# Shaping a nanobody against UPF0237 protein PAE3582

The target is the UPF0237 protein PAE3582, or possibly one domain of it. Its binding site is a largely hydrophobic face of β-strands with a few polar residues, bordered by a helix and the loop that ends the chain.

Target sequence: MELAVVSVLGADRVGIVAGISSVLAKHNVNIVDISQTVVQNIFSMVMIVDISKADVDISQLRRELEEEGKRLGVMVAVYHIDVFKYMQRI

Starting nanobody sequence: EVQLVESGGGLVQPGRSLTLSCAASGFTSILNSMGWYRQAPGKQRELVAAIIGTYAKYADSVKGRFTISRDNAKNSIYLQMNSLRPEDTALYYCAARDFLLNKTYWGQGTQVTVSS

Backbone model:
Amino acid sequence: MELAVVSVLGADRVGIVAGISSVLAKHNVNIVDISQTVVQNIFSMVMIVDISKADVDISQLRRELEEEGKRLGVMVAVYHIDVFKYMQRI
Amino acid sequence: EVQLVESGGGLVQPGRSLTLSCAASGFTSILNSMGWYRQAPGKQRELVAAIIGTYAKYADSVKGRFTISRDNAKNSIYLQMNSLRPEDTALYYCAARDFLLNKTYWGQGTQVTVSS
């Protein structure tokens, strides 16, 4: 199982989750976990997604999710779960 | 600016338990990942456990013995360390990562020593 983190931040509006999820579904990416909150009209979401069966690599997936974020007016960041291994330095 | 303060370290006998705490302070915390790393003398710092949203990841060496938990209201994480072994001796660091700002915050570390 190969996991990635998708983080989303921006003004809360209808369709953010649907838009991000549609890109994931298009590429056969399953959502393993999702946490979201809205505070003072700011939407924040972190997803753990399974890219092991994705039809694109993480770089292409990141590009498409970032483009969808631009359409939705939100910031999107995508990282491979192994990013935690590389936090060993000051 | 986010600051991280660890607590709960100490000297314990093998087989005993400790709970580490890490409190993040700072304004406008958005859901981010937080975790525990440790570094023994002469070794590289290694992941112990991290929590991302509601998902927890553990190093193989601590699975089944350590449990990470998070209190989002307090911007705090905890590490319950059971069945401690001498090889768990290390300086334990709290870390928080903001993926959107691509910024990692580190605490000062709290020492855990497991010896008879």

All structures and binding changes here are computed, not measured. Residues are numbered sequentially along each chain, without an antibody numbering scheme. Edits always refer to the binder, whose three variable loops are CDR1, CDR2 and CDR3.

## Candidate 1

Problem: The L31Q/I52V variant and the starting design bind about equally. True or false?

Solution: True, as predicted, so the starting design stays. In CDR1, Leu31 only grazes the target, whereas Gln31 hydrogen-bonds to target Ser7 and Ser44 and the backbones of Val8 and Met45. In CDR2, the smaller Val52 keeps target Ile48 and Phe84 but loses Val5 and Ile81. Gain and loss may cancel.

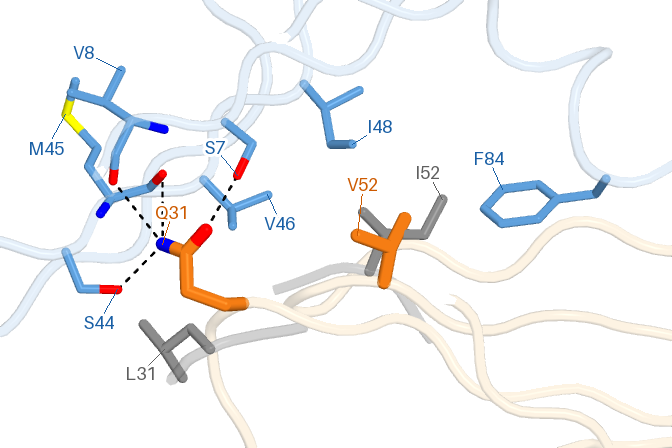
L31Q/I52V near target Ser7, Ser44, Ile48 and Phe84, with old side chains gray, new ones orange and target residues blue. Only one of the repeated predictions is pictured each time, with dashes for its possible hydrogen bonds; the text goes by what most predictions agree on, which may be fewer bonds.

## Candidate 2

Problem: Does R97F/L100F improve binding, or is it a liability?

Solution: It improves predicted binding, and both CDR3 edits are carried forward. Phe97 keeps arginine's contact with target Met87 and adds Tyr79 and Val83. Phe100 covers target Ser7, Leu9, Met75, Val76 and Ala77, as leucine does, and adds Val8. Binder Asn32 also gains a hydrogen bond to target Ser44. Broad rings plausibly suit this mostly nonpolar surface, though neither edit can be credited alone.

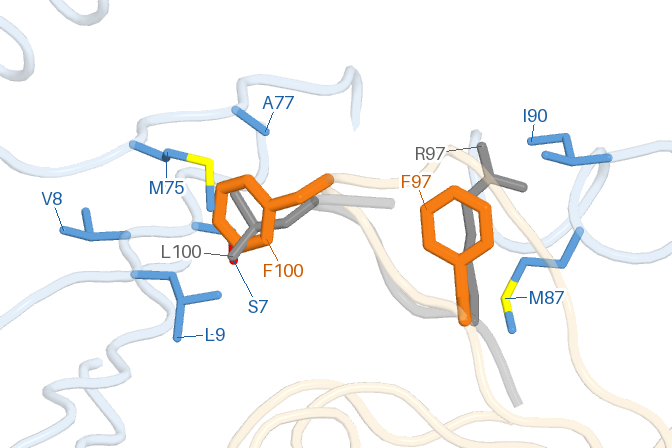
R97F/L100F beside target Val8, Leu9, Met75 and Met87.

## Candidate 3

Problem: Does Y55M strengthen the binder's hold on the target?

Solution: No, modelled binding stays roughly level with the best design so far, and the edit is dropped. In CDR2, methionine retains tyrosine's contacts with target Leu3 and Ile48 but misses Ile81, while binder Trp106 loses target Gln88. A long, flexible hydrophobic chain seems able to stand in for the ring.

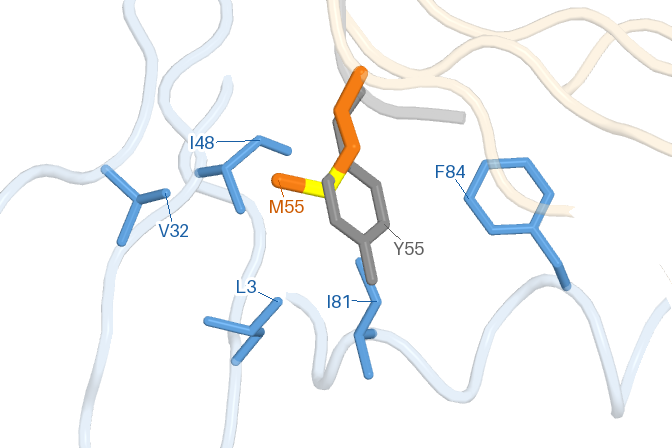
Y55M among target Leu3, Ile48 and Ile81.

## Candidate 4

Problem: May I ask whether N32S/T104G reduces the binder's hold?

Solution: The predicted hold is essentially unaffected, and neither edit is kept. In CDR1, Ser32 gives up asparagine's hydrogen bond to target Ser44 and only brushes Val46. In CDR3, Gly104 loses threonine's packing against target Met87 and its hydrogen bond to that residue's backbone. These contacts appear dispensable.

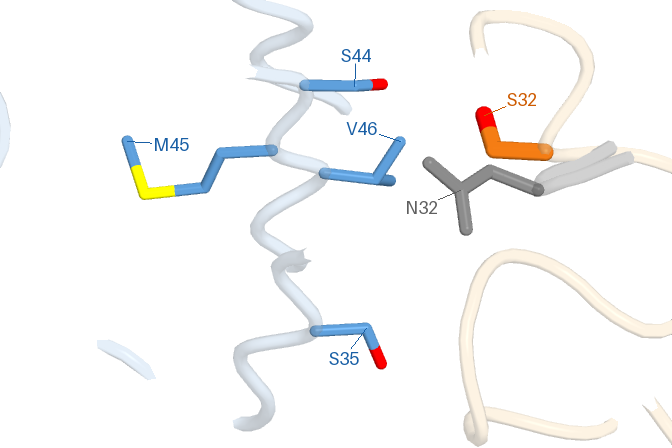
N32S next to target Ser44 and Val46.

## Candidate 5

Problem: Would T54S/Y55F hurt how this binder sticks to the target?

Solution: No, it is predicted to help, and this becomes the best design so far. In CDR2, Ser54 still hydrogen-bonds to target Asp33, while its backbone hydrogen bond moves from Asp33 to Ser35. Phe55, lacking tyrosine's hydroxyl, keeps target Leu3 and Ile48 and trades Ile81 for Asp33. Target Phe84 gains binder Phe97 and loses binder Ala50. The pair may seat the loop better against the strand.

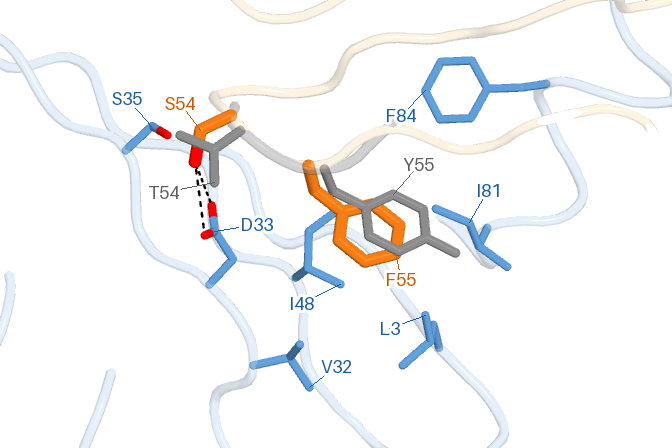
T54S/Y55F with target Leu3, Asp33, Ser35 and Ile48.

## Candidate 6

Problem: The F99T/N102V variant and the best design so far bind about equally. True or false?

Solution: False; predicted binding is far worse, and both CDR3 edits are discarded. Phe99 lies against target Val5, Ser7, Tyr79 and Phe84, with a backbone hydrogen bond to Tyr79. Thr99 retains only the packing with Tyr79. Val102 loses asparagine's faint touch on that tyrosine, and binder Lys57 leaves target Ile81. Removing the ring is the likelier cause, since threonine cannot fill its space, but the edits come together.

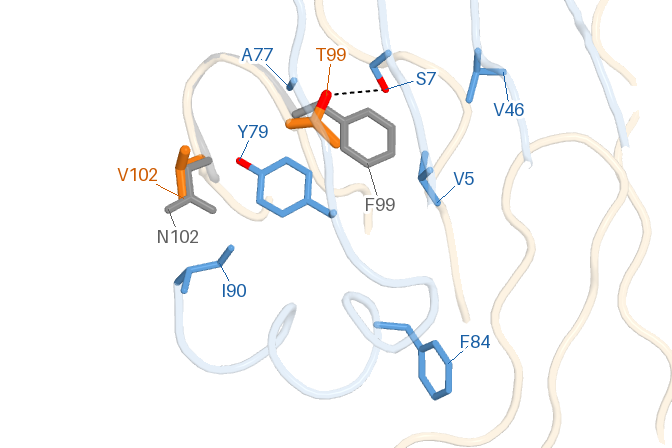
F99T/N102V near target Val5, Ser7, Tyr79 and Phe84.

## Candidate 7

Problem: Is K57I an improvement or a liability for binding?

Solution: It is a predicted improvement and is carried forward. Both lysine and isoleucine at this CDR2 position touch Ile81 on the target's helix, so the contacts alone do not explain the gain. A branched, uncharged side chain may simply be a better neighbor for that hydrophobic residue.

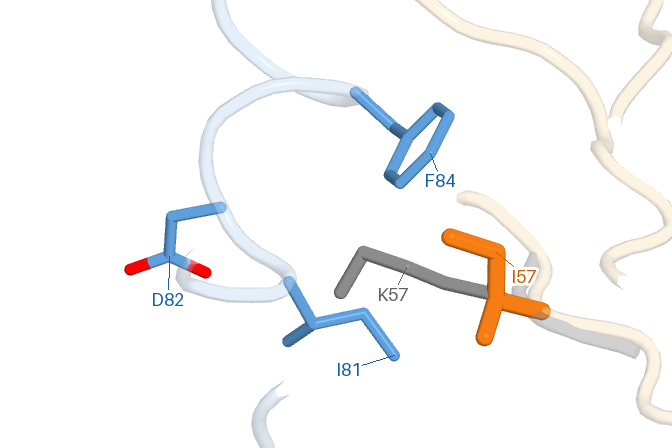
K57I beside target Ile81, Asp82 and Phe84.

## Candidate 8

Problem: Does I30A strengthen the binder's grip?

Solution: No, computed binding stays about where it is, and Ile30 remains. This CDR1 isoleucine rests against target Leu9 and Ser44, which alanine scarcely reaches. That so much side chain can go suggests this packing contributes little.

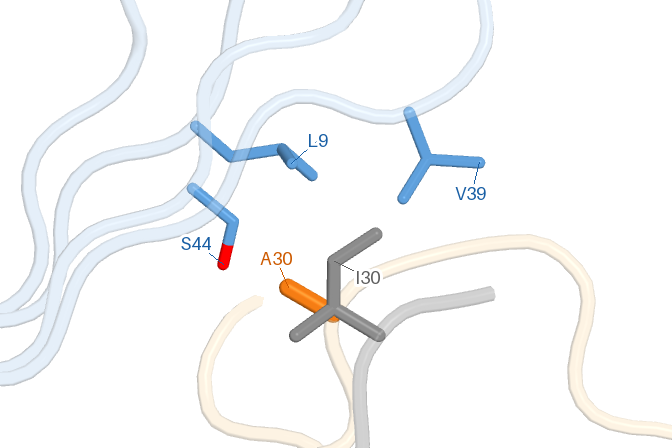
I30A near target Leu9 and Ser44.

## Candidate 9

Problem: If you don't mind my asking, does T28Y/N32S loosen the binder's hold?

Solution: No, the modelled hold is about the same, and these CDR1 edits are set aside. Neither threonine nor tyrosine at position 28 makes lasting contact. Ser32 loses asparagine's contacts with target Ser44 and Val46, while binder Phe99 picks up Val46. Again, Asn32 looks optional.

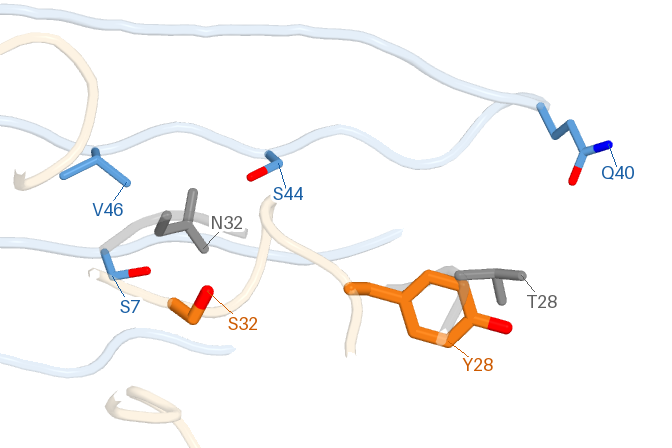
T28Y/N32S with target Gln40, Ser44 and Val46.

## Candidate 10

Problem: Would S54T/T104R hurt binding?

Solution: No real effect is expected, and the best design so far stands. Thr54 keeps the hydrogen bond to target Asp33 but only rests against Ser35, to which serine hydrogen-bonds. Arg104 touches target Met87 as threonine does, and binder Arg45 gains target Gln88. Tolerance of threonine's return hints that Y55F matters more in candidate 5, although T104R clouds the comparison.

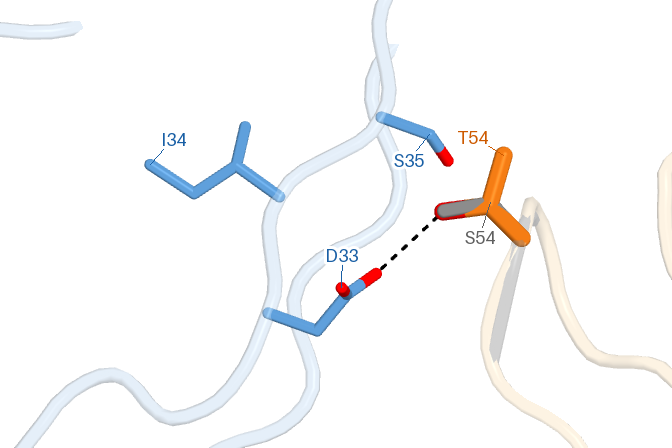
S54T alongside target Asp33, Ile34 and Ser35.

## Candidate 11

Problem: The I52T variant binds about as well as the best design so far. True or false?

Solution: False; it is predicted to bind worse, so Ile52 stays. Isoleucine bridges the target's strands, at Val5 and Ile48, and its helix, at Ile81 and Phe84. Threonine reaches only target Val46 and Ile48, and binder Ile57 loses target Ile81. Although binder Leu47 and Ala50 now meet target Phe84, a smaller, polar residue probably fits this greasy junction poorly.

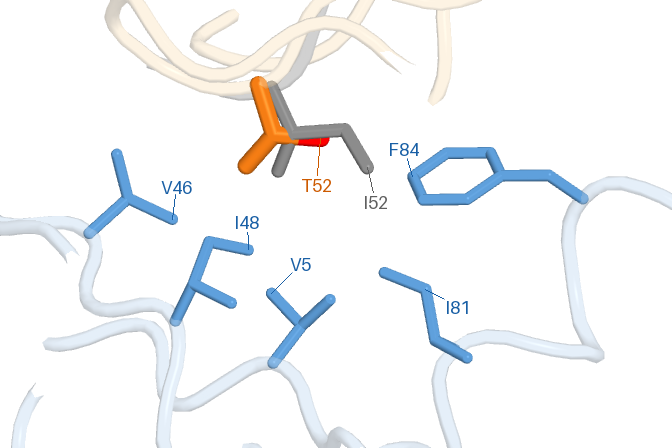
I52T among target Val5, Ile48, Ile81 and Phe84.

## Candidate 12

Problem: Does F99Y improve binding, or is it a liability?

Solution: Neither; it is predicted to be neutral and is not adopted. Tyrosine preserves the contacts with target Val5, Ser7, Tyr79 and Phe84, including the backbone hydrogen bond, though binder Asn32 loses its bond to target Ser44. Together with candidate 6, this suggests that the ring matters and an added hydroxyl is tolerated.

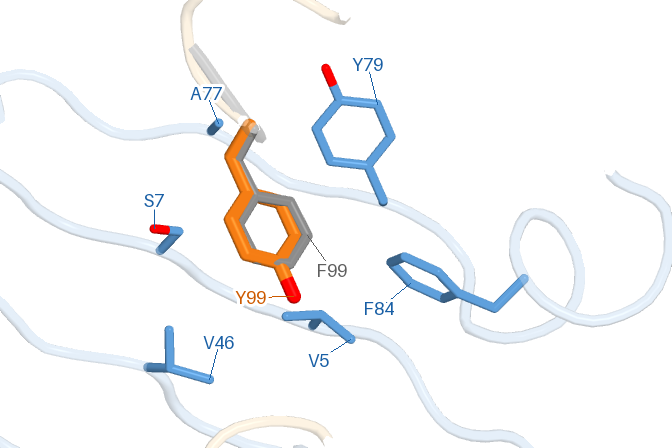
F99Y beside target Val5, Ser7, Tyr79 and Phe84.

## Candidate 13

Problem: Does F97V/F100W strengthen the hold on the target?

Solution: No, predicted binding gets weaker, and both phenylalanines stay. Val97 keeps target Phe84 and gains Ile90 but loses Tyr79 and Met87. Trp100 touches the same residues as phenylalanine, and binder Asn32 loses its hydrogen bond to target Ser44. Valine may be too short or tryptophan too bulky; this pair cannot tell us which.

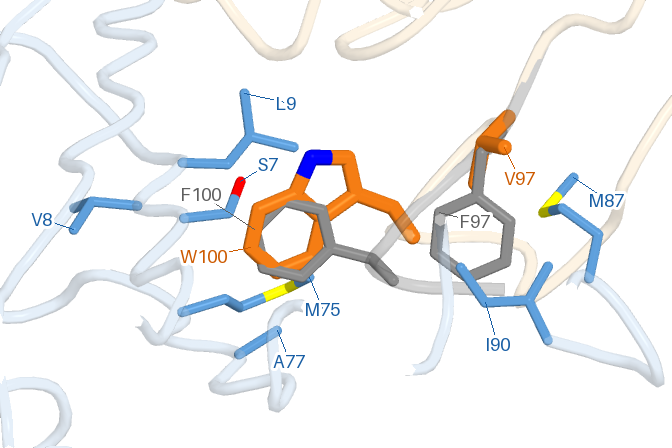
F97V/F100W near target Leu9, Met75, Met87 and Ile90.

## Candidate 14

Problem: May I ask if N32Y/F55R weakens the binder's grip?

Solution: Yes, the computed grip is reduced, and both edits are dropped. Tyr32 loses asparagine's contacts with target Ser44 and Val46, though binder Leu31 and Phe99 take up those partners. Arg55 keeps target Ile48 but loses Leu3 and Asp33, and binder Ile57 parts from target Ile81. A charge may sit badly on this hydrophobic patch, but N32Y could share the blame.

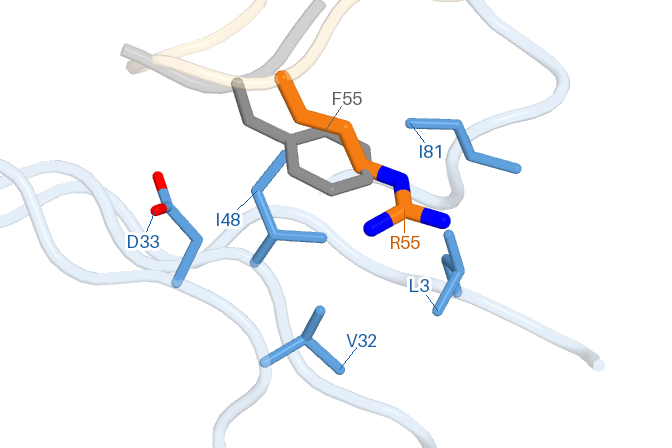
F55R with target Leu3, Asp33, Ile48 and Ile81.

## Candidate 15

Problem: Would F55V hurt how the binder sticks?

Solution: Yes, it is predicted to hurt a great deal, so Phe55 stays. Valine touches target Ile48 but neither Leu3 nor Asp33, and binder Ile57 again loses target Ile81. Being hydrophobic is apparently not enough here: the side chain also needs reach.

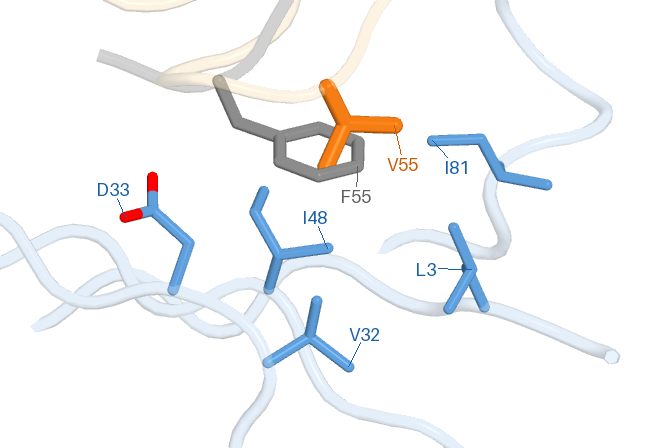
F55V near target Leu3, Asp33, Ile48 and Ile81.

## Candidate 16

Problem: The F55N variant and the best design so far bind about equally. True or false?

Solution: False; modelled binding is much worse, and the edit is rejected. The small, polar asparagine keeps target Asp33 and Ile48 but loses Leu3, while binder Ile52 loses target Ile81. At position 55, tyrosine, methionine and phenylalanine all reach target Leu3, whereas arginine, valine and asparagine do not, suggesting that this nonpolar contact matters.

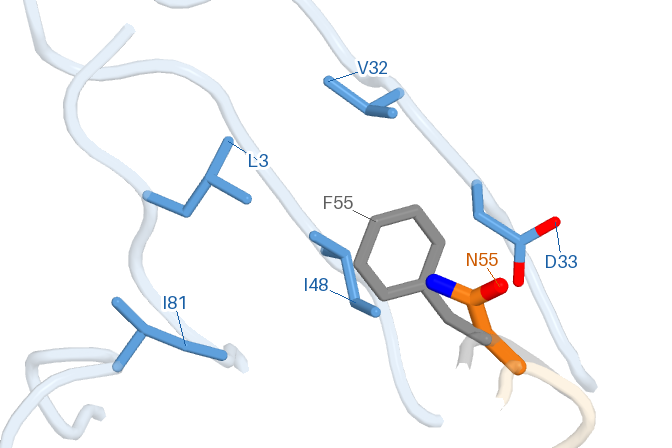
F55N beside target Leu3, Asp33, Ile48 and Ile81.

## Candidate 17

Problem: Does T28A/G53K help binding, or is it a liability?

Solution: It is a predicted liability, and neither edit is kept. Position 28 stays clear of the target. In CDR2, Gly53 only skims target Ser35 and Val46, whereas lysine presses against both and hydrogen-bonds to Thr37 and Ser44. However, binder Ile52 loses target Ile81, and binder Ser54 loses its hydrogen bond to target Asp33. Replacing glycine may shift the loop at a cost that outweighs the new contacts, though G53K is not tested alone.

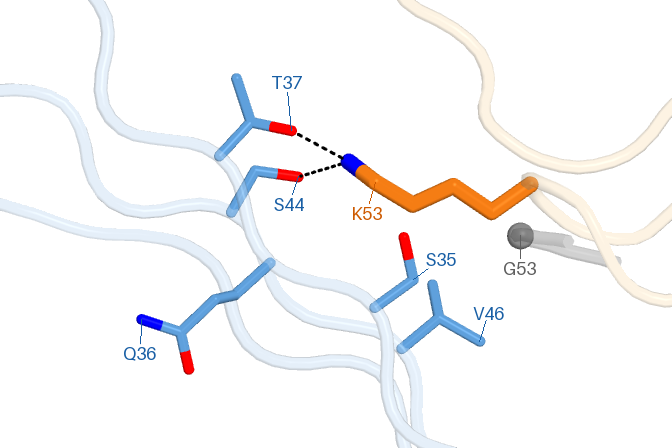
G53K among target Ser35, Thr37, Ser44 and Val46.

## What this target wants from a binder

The best design overall is candidate 7, which carries T54S/Y55F/K57I/R97F/L100F. It is predicted to bind far better than the starting design, and its interface is modelled with confidence.

Final sequence: EVQLVESGGGLVQPGRSLTLSCAASGFTSILNSMGWYRQAPGKQRELVAAIIGSFAIYADSVKGRFTISRDNAKNSIYLQMNSLRPEDTALYYCAAFDFFLNKTYWGQGTQVTVSS

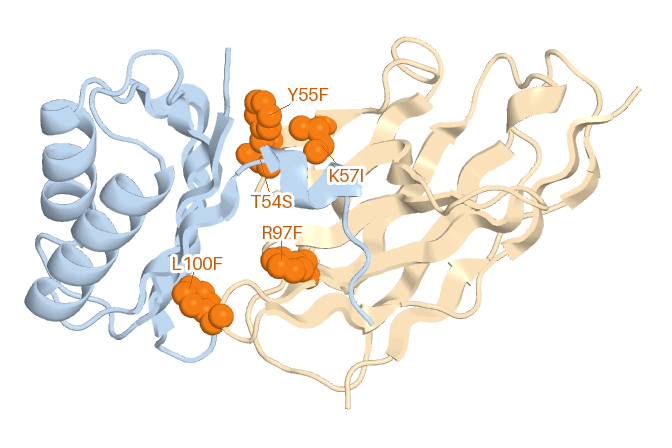
The final complex, with the target pale blue, the binder pale orange and side chains that differ from the start as orange spheres.

The predictions favor hydrophobic coverage of the target's strands and helix by CDR2 and CDR3. In CDR2, they favor isoleucine at 52 to bridge strands and helix, and isoleucine over lysine at 57 against target Ile81. Position 55 does best with a large, mostly nonpolar side chain, such as phenylalanine, that reaches target Leu3. Serine or threonine at 54 supplies a hydrogen bond to target Asp33, and glycine is the safer choice at 53.

In CDR3, the predictions favor phenylalanine or tyrosine at 99, against target Val5, Tyr79 and Phe84. They also favor phenylalanines at 97 and 100, tested only as a pair, which extend the coverage toward target Met87 on one side and Leu9 and Met75 on the other. Framework residues Tyr37 and Trp106 hydrogen-bond to the target's backbone, but their importance is untested.

The predictions argue against short side chains at binder position 55 and threonine at 52. Less certainly, because the edits are paired, they also disfavor arginine at 55, threonine at 99 and lysine at 53. Binder positions 28, 30, 32 and 104 tolerate some changes without benefit, and extra hydrogen bonds bring no predicted gain in the candidates that also give up packing at position 52.